Scientist: The target is the LWR-salt protein from Haloferacales, or possibly one domain of it, and the binder is a 73-residue minibinder.

Target sequence: MDSGYIFRVEFRLSPAIGSVEPHRFKTVYRHPLVAPPKDGWLFFRDWLWHGELTDRAQFRPIVSDALGVTVTNVQFSEVVISQPELECLDVAIENNLNKFGPDTSTAVRHAHLGSSIRVVDKA

Starting binder: NPLFNVPSEAEGGPGSPYIYEALEKLRVMSREEIIKEVKVLAKRIRREVKDKIKAELIVDIIVQLGRVIIKLQ

Modelled complex:
Amino acid sequence: MDSGYIFRVEFRLSPAIGSVEPHRFKTVYRHPLVAPPKDGWLFFRDWLWHGELTDRAQFRPIVSDALGVTVTNVQFSEVVISQPELECLDVAIENNLNKFGPDTSTAVRHAHLGSSIRVVDKA
Amino acid sequence: NPLFNVPSEAEGGPGSPYIYEALEKLRVMSREEIIKEVKVLAKRIRREVKDKIKAELIVDIIVQLGRVIIKLQ
């Protein structure tokens, strides 16, 4: 299973003219897990709080653009991360605590991700 | 990755059997298989569905569904 931020997404296909059904679907969207210090590594700080999107209305169009369809709903599920990636993230958080509120990497992860972390092996 | 239709809220009733068939077939196919299967489904739908406007709407949805499935891979 590839690393990433996992979202449950509802979308619709166009045109939805007339009565042709189904044209609304659910799927799983994976947003990239970016290794520190590359741009985007702070996604969890900027978009998540206690394992939920802070602003679904701002994130929804990002997913729409990525999928090329009208996304009507988006909800965070979990982050999928390997043990080495988690260790790298923790080191980066610890070295950048001034960018966060809490005073330890564990507290930072909990504040933003809650318990929504799934550690997996990569083949 | 599971791709599935939105439950009863989104459908408003029984949907087109062609779109349900496409969902089940395409979600387990590779990119190349999806491209071929969409063409096969489109040809069959145009032959079997008498209402030409409805046939093209169904085909359009299936084409878009194939594109989304490819992007999800």
């Amino acid at each position: 299973m590839d690393s990433g931020y996992i979202f449950r997404v509802e979308f619709r296909l166009s045109p939805a003219i007339g009565s042709v059904e189904p044209h609304r679907f659910k799927t799983v969207y994976r947003h990239p897990l970016v290794a520190p210090p590359k741009d985007g590594w702070l996604f969890f700080r900027d978009w998540l709080w206690h394992g939920e999107l802070t602003d679904r209305a701002q994130f929804r169009p990002i997913v729409s653009d990525a999928l090329g369809v009208t996304v009507t709903n988006v909800q965070f599920s979990e982050v999928v991360i390997s043990q080495p990636e988690l260790e790298c993230l923790d080191v980066a958080i610890e070295n950048n605590l001034n960018k966060f509120g809490p005073d330890t990497s564990t507290a930072v992860r909990h504040a933003h991700l809650g318990s929504s972390i799934r550690v997996v092996d990569k083949a | 990755n599971p791709l599935f239709n939105v439950p009863s809220e989104a459908e408003g009733g029984p949907g087109s059997p062609y779109i349900y068939e496409a969902l089940e077939k395409l979600r387990v196919m590779s990119r190349e298989e999806i491209i071929k299967e969409v063409k096969v489904l489109a040809k069959r739908i145009r032959r079997e569905v008498k209402d030409k406007i409805k046939a093209e709407l169904i085909v359009d949805i299936i084409v878009q569904l194939g594109r989304v499935i490819i992007k999800l891979q």

What does the site look like?

Colleague: It includes the target's strand residues E10, F11 and R24 to Y29, a loop from L13 to P22, and a helix end around L67. All structures and binding outcomes here are computed, with no affinity measurements behind them. Each candidate is compared with the reference, the best design so far.

Scientist: The first candidate pairs I35->K with V40->I, both in the binder's second helix, where neither residue steadily touches the target. What happens?

Colleague: There is a predicted gain, and this becomes the reference. The new residues make no steady contact either, but the binder's N-terminal segment rearranges: F4 loses a backbone hydrogen bond to target K26, while A10 meets target P22. Any effect is presumably indirect, and neither mutation can be credited alone.

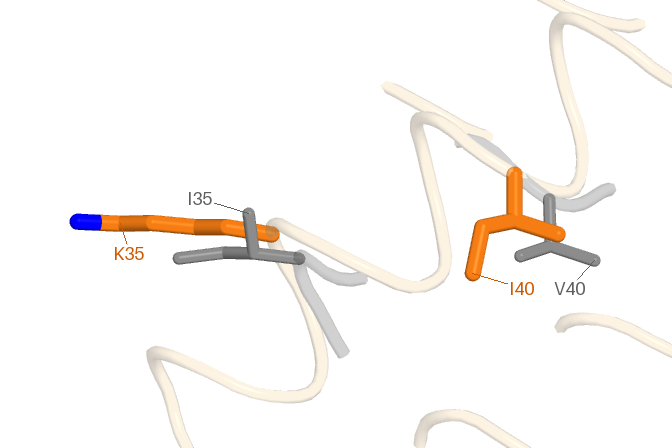
Binder mutations I35->K and V40->I, with old side chains gray and new ones orange; target residues, blue in close-ups, are too distant to appear. The close-ups each come from a single predicted structure, whose polar contacts are dashed; the text follows the consensus of the predictions, so the two can differ.

Scientist: Binder K71, in the third helix, rests against target L67. What about K71->L?

Colleague: Predicted binding is weaker. Leucine still touches L67, but binder A10 leaves target P22, and binder E11 comes near the like-charged target E21. Lysine's long carbon chain may already supply the useful packing, so leucine adds little while removing a positive charge.

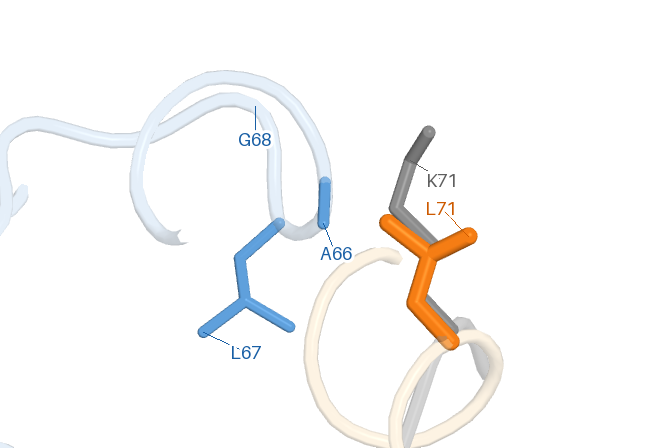
K71->L beside target A66, L67 and G68.

Scientist: In the same helix, L65 lies against target L13 and F25. How does L65->E fare?

Colleague: It brings a large predicted loss, with no reliable bound arrangement. Burying a carboxylate between two hydrophobic side chains would strip away its water without offering a partner, which probably explains the result.

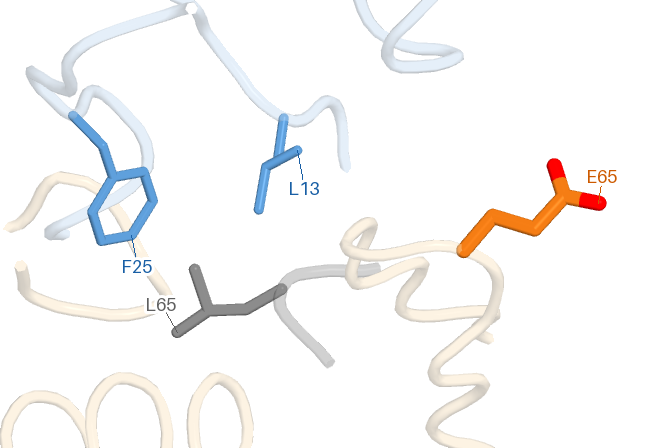
L65->E laid onto the reference pose, with target L13 and F25.

Scientist: Near that helix's end, binder L72 contacts target T27 and L67. And with L72->G?

Colleague: That is predicted to destabilize the complex severely, leaving the binder's placement uncertain. Glycine has no side chain to fill the space, and its flexibility may also fray the helix.

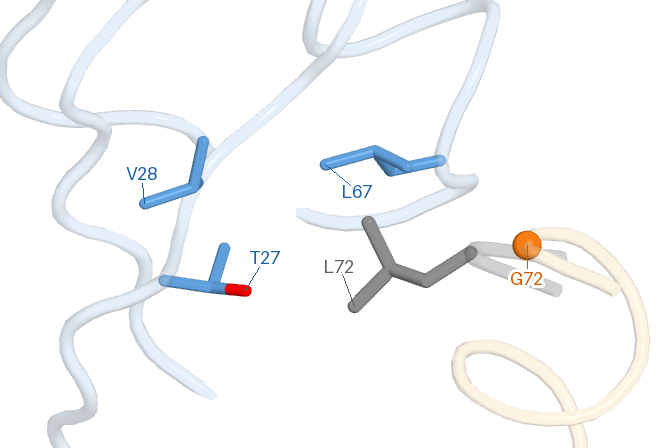
L72->G laid onto the reference pose, near target T27, V28 and L67.

Scientist: What about L72->M, replacing that same leucine between target T27 and L67?

Colleague: Predicted binding is much weaker here too. Methionine keeps T27 but misses L67, and binder contacts with target L13, P15 and P22 drop away. Both substitutions suggest that leucine's branched shape matters, beyond simply being hydrophobic.

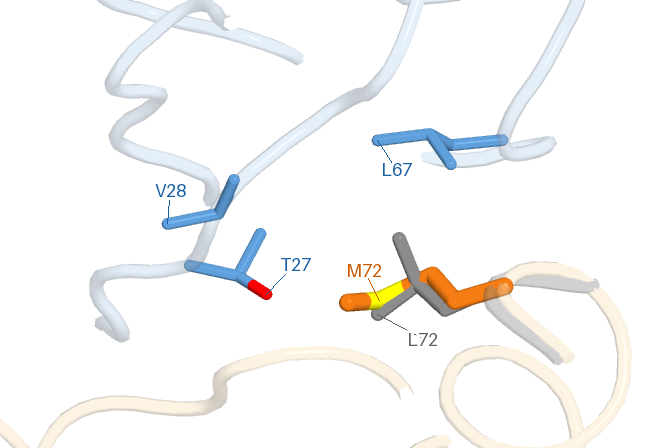
L72->M with target T27, V28 and L67.

Scientist: Earlier in the third helix, L57 meets P15, I17 and V20 of the target loop. What does L57->Q do?

Colleague: The modelled interaction gets far weaker, and the binder shifts. Glutamine only grazes a different patch, target V28 to R30 and L67, while binder S16 and Y20 lose their hold on target E21 and P22. A polar amide seems poorly suited to the loop's nonpolar face.

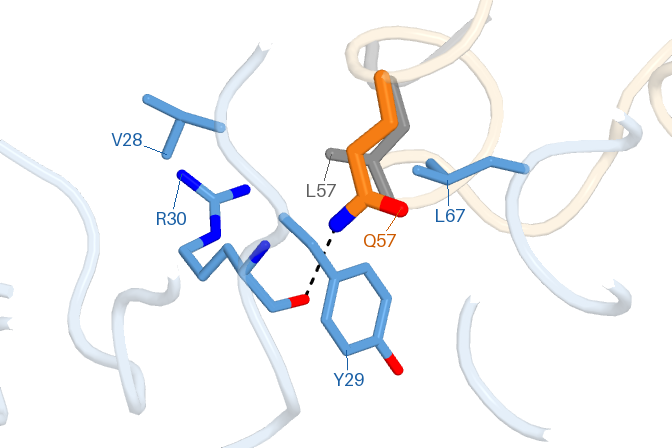
L57->Q near target V28, Y29, R30 and L67, with the old binder laid onto the new pose.

Scientist: And L57->A, at the same spot against target P15, I17 and V20?

Colleague: This is predicted to stabilize the complex and becomes the reference. Alanine keeps P15 and V20, giving up I17. Binder A10 leaves target P22, but binder I19, L23 and D60 pick up target V20, F25 and P15, respectively. A small nonpolar side chain may let the helices settle closer, without the cost of burying glutamine's amide.

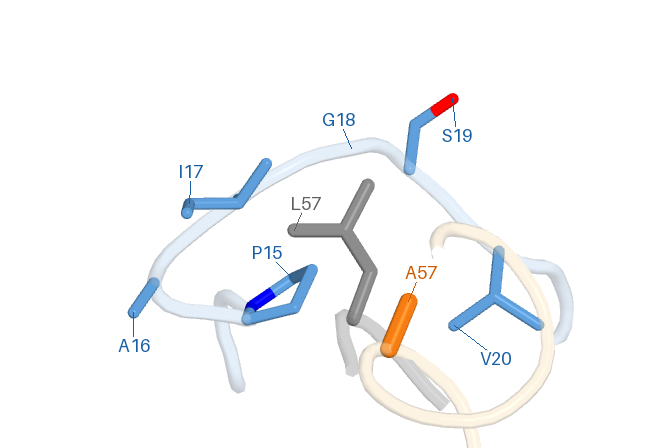
L57->A against the target loop from P15 to V20.

Scientist: In the binder's N-terminal loop, L3 now touches target V28. What comes of L3->F?

Colleague: Predicted binding is essentially unchanged, so leucine stays. The ring lies against target F11 and T27 instead, apparently trading one contact patch for another of similar value.

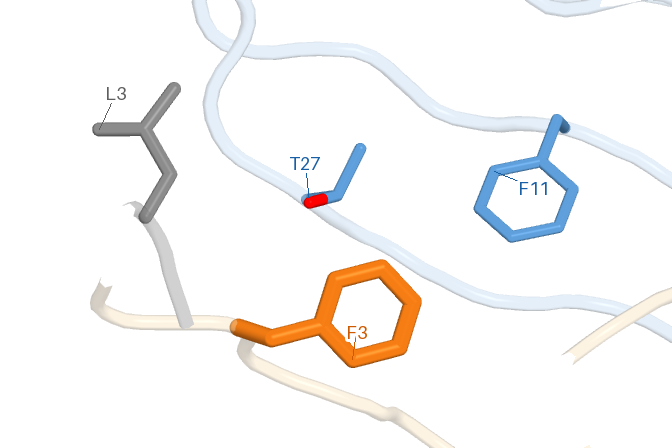
L3->F with target F11 and T27, the old binder laid onto the new pose.

Scientist: Binder I58, in the third helix, only brushes target V20. How about I58->E?

Colleague: The predicted loss is large, and no dependable pose emerges. So light a contact hardly explains that. Isoleucine may support the binder's own core, or a charge may be unwelcome so near V20.

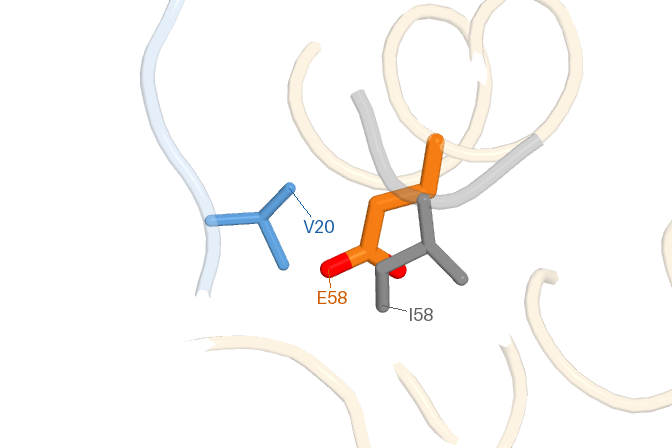
I58->E laid onto the reference pose, beside target V20.

Scientist: In the first helix, I19 nestles against target V20, P22 and F25. What follows from I19->V?

Colleague: The modelled interaction gets weaker. Valine retains F25 and touches target H23, but loses V20 and P22. Binder S16 swaps its backbone hydrogen bond with target E21 for a bond to H23, and binder Y20 leaves P22. Isoleucine's extra carbon probably helps hold this loop in position.

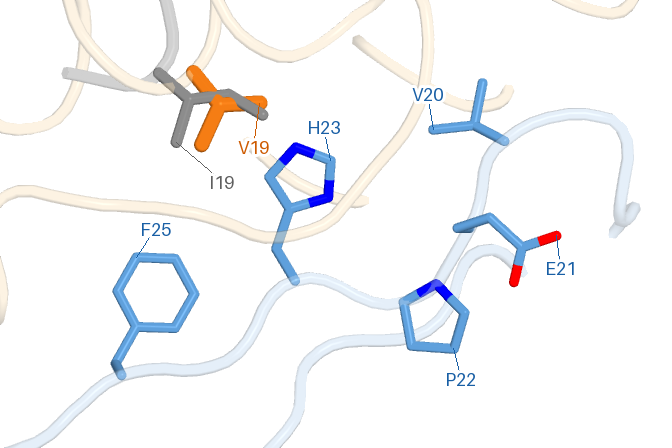
I19->V with target V20, E21, P22, H23 and F25.

Scientist: Binder V6, in the N-terminal loop, now makes only glancing contact with target F25 and K26. What does V6->T give?

Colleague: It is predicted to destabilize the complex greatly, with no trustworthy placement for the binder. Threonine has nearly valine's shape, with a hydroxyl replacing a methyl. That polarity might disturb the segment, but the contacts don't account for so large an effect.

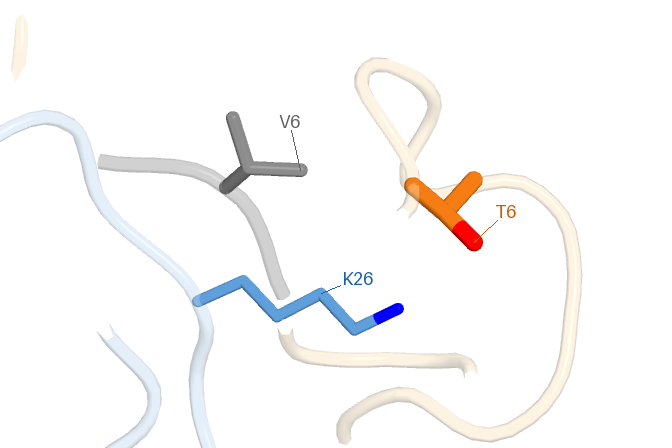
V6->T laid onto the reference pose, near target K26.

Scientist: Next come I53->M and D60->T together, in the third helix. I53 skims target I17 and G18, while D60 rests on target P15 and hydrogen-bonds to the backbone of A16. What is the outcome?

Colleague: There is no clear predicted gain or loss, and the reference stands. Methionine packs against I17, while threonine keeps P15 without the hydrogen bond. The changes could offset each other, or both could matter little.

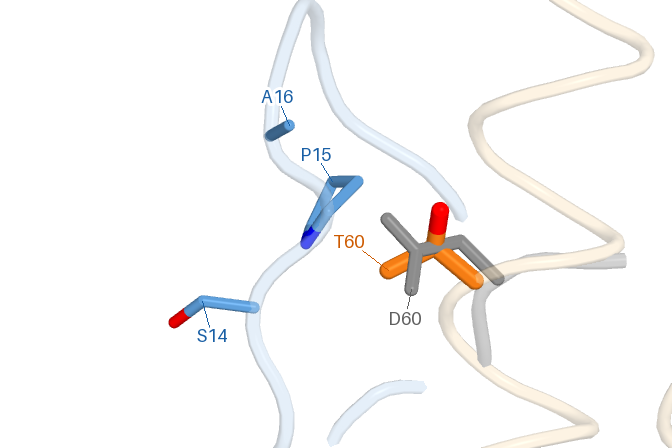
D60->T beside target S14, P15 and A16.

Scientist: Binder S8, in a short strand, has no steady contact with the target. What about S8->I?

Colleague: Predicted binding is stronger, and the mutation is carried forward. Isoleucine packs against target F11 and T27. Beside it, the backbone of binder P7 hydrogen-bonds to target T27, and binder E9 pairs backbones with target K26, although binder L65 and L72 shed contacts with target F11 and Y29. Isoleucine favors strand geometry, so it plausibly both covers the hydrophobic patch and aligns the backbone with the target's strand.

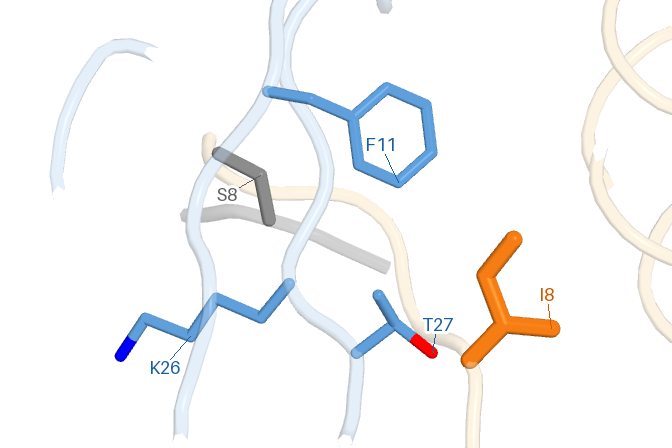
S8->I with target F11, K26 and T27, the old binder laid onto the new pose.

Scientist: Now take I8->H with I53->L. Binder I8 sits on target F11 and T27, and I53 just reaches target I17 and G18. How does the pair do?

Colleague: It gives a predicted loss. Leucine packs against I17, but histidine finds no steady contact, and the backbone bonds from binder P7 and E9 disappear. That points toward position 8, where polar serine also failed to engage, though the two mutations aren't tested separately.

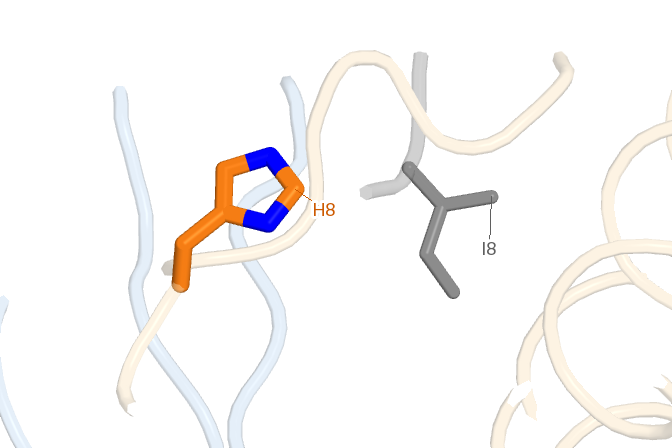
I8->H with the old binder laid onto the new pose and no target residue close enough to draw.

Scientist: In the second helix, neither K36 nor I40 steadily touches the target. What of K36->E with I40->V?

Colleague: The modelled interaction stays about level, so neither is kept. Both positions remain out of contact, which may be why a charge reversal is tolerated. Restoring valine at 40 also hints that isoleucine there is dispensable, although K36->E could mask an effect.

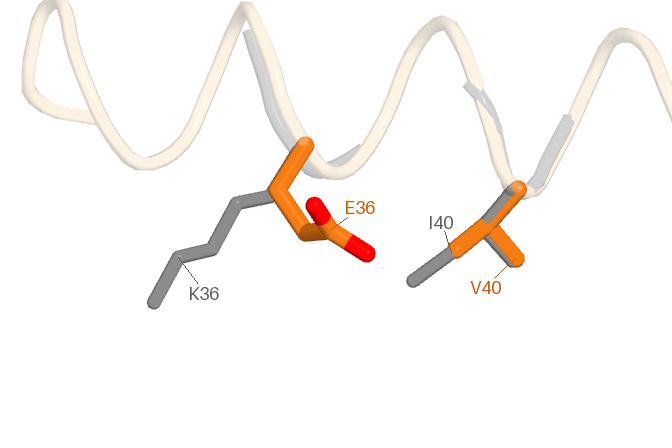
K36->E and I40->V, with no target residue close enough to draw.

Scientist: Another candidate combines A10->L and L65->Y. Binder A10, in the strand, touches target P22 and F25, and L65 touches target L13 and F25. What happens?

Colleague: Predicted binding is far weaker, and the complex has no well-defined arrangement. Both mutations add bulk around F25, so crowding is plausible, and tyrosine also brings a hydroxyl to a nonpolar patch. Either or both could be responsible.

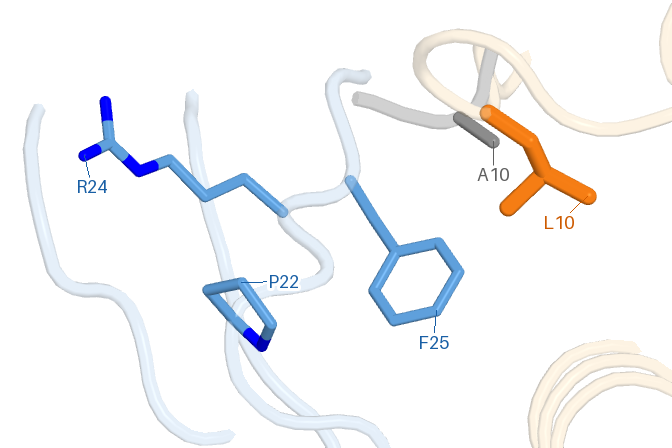
A10->L near target P22, R24 and F25.

Scientist: Back to binder D60, which contacts target P15 and bonds to the A16 backbone. What does D60->Q change?

Colleague: Predicted binding hardly moves, and aspartate stays. Glutamine preserves both interactions. Elsewhere, binder I61 gains target P15, while binder L23 leaves target F25 and binder E11 loses its salt bridge to target R24. Together with the threonine candidate, this suggests position 60 needs no negative charge.

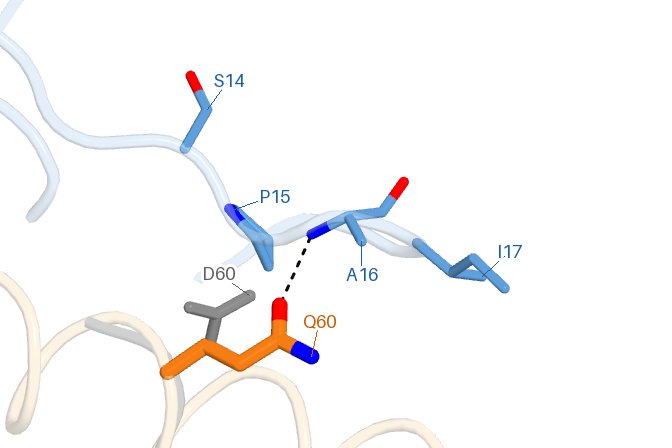
D60->Q with target S14, P15, A16 and I17.

Scientist: Just past the binder's strand, E11 pairs backbones with target R24, forms a salt bridge to it, packs against R24 and K26, and sits near the like-charged target E10. What about E11->D?

Colleague: It is predicted to leave the complex about as stable, so the reference holds. Aspartate keeps the backbone bond and the nearness to target E10, adds contact with target F25, and moves the salt bridge to K26. Either basic neighbor seems an adequate partner.

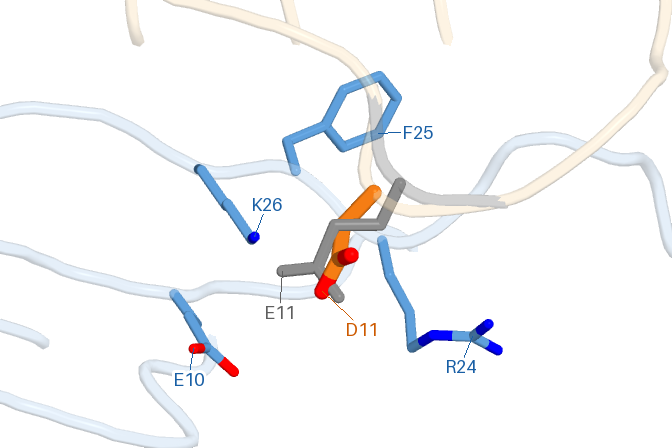
E11->D among target E10, R24, F25 and K26.

Scientist: Which design comes out best overall?

Colleague: The one carrying S8->I, I35->K, V40->I and L57->A. Its predicted binding is much stronger than the starting binder's, and its interface is modelled with confidence.

Final binder: NPLFNVPIEAEGGPGSPYIYEALEKLRVMSREEIKKEVKILAKRIRREVKDKIKAEAIVDIIVQLGRVIIKLQ

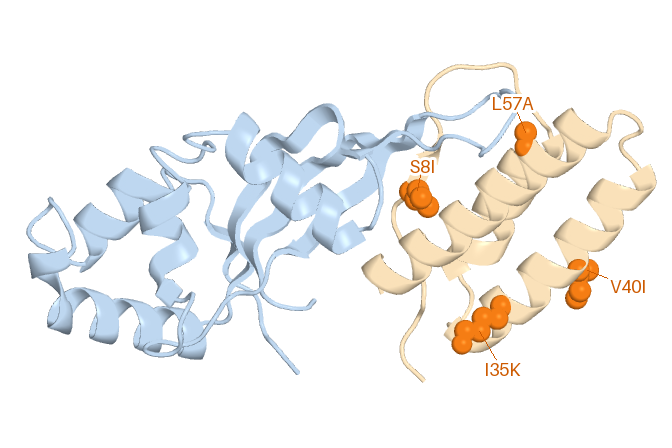
The whole final complex, with the target pale blue, the binder pale orange and side chains that differ from the start as orange spheres.

Scientist: So what does this target want from a binder?

Colleague: The predictions favor a short binder strand paired with target R24 to T27, flanked by well-fitted hydrophobic packing. On that strand, isoleucine at 8 covers target F11 and T27, and alanine at 10 fits against P22 and F25. From the helices, they favor isoleucine at 19 spanning target V20, P22 and F25, small nonpolar alanine at 57 against P15 and V20, leucine at 65 on L13 and F25, and leucine at 72 bridging T27 and L67. Lysine is preferred to leucine at 71, while either acid suits 11 and position 60 tolerates several polar side chains.

They disfavor glutamate at 58 or 65, glutamine at 57, threonine at 6, valine at 19, glycine or methionine at 72, and enlarging 10 and 65 together. Even lightly touching residues such as binder V6 and I58 can be costly to replace in these models.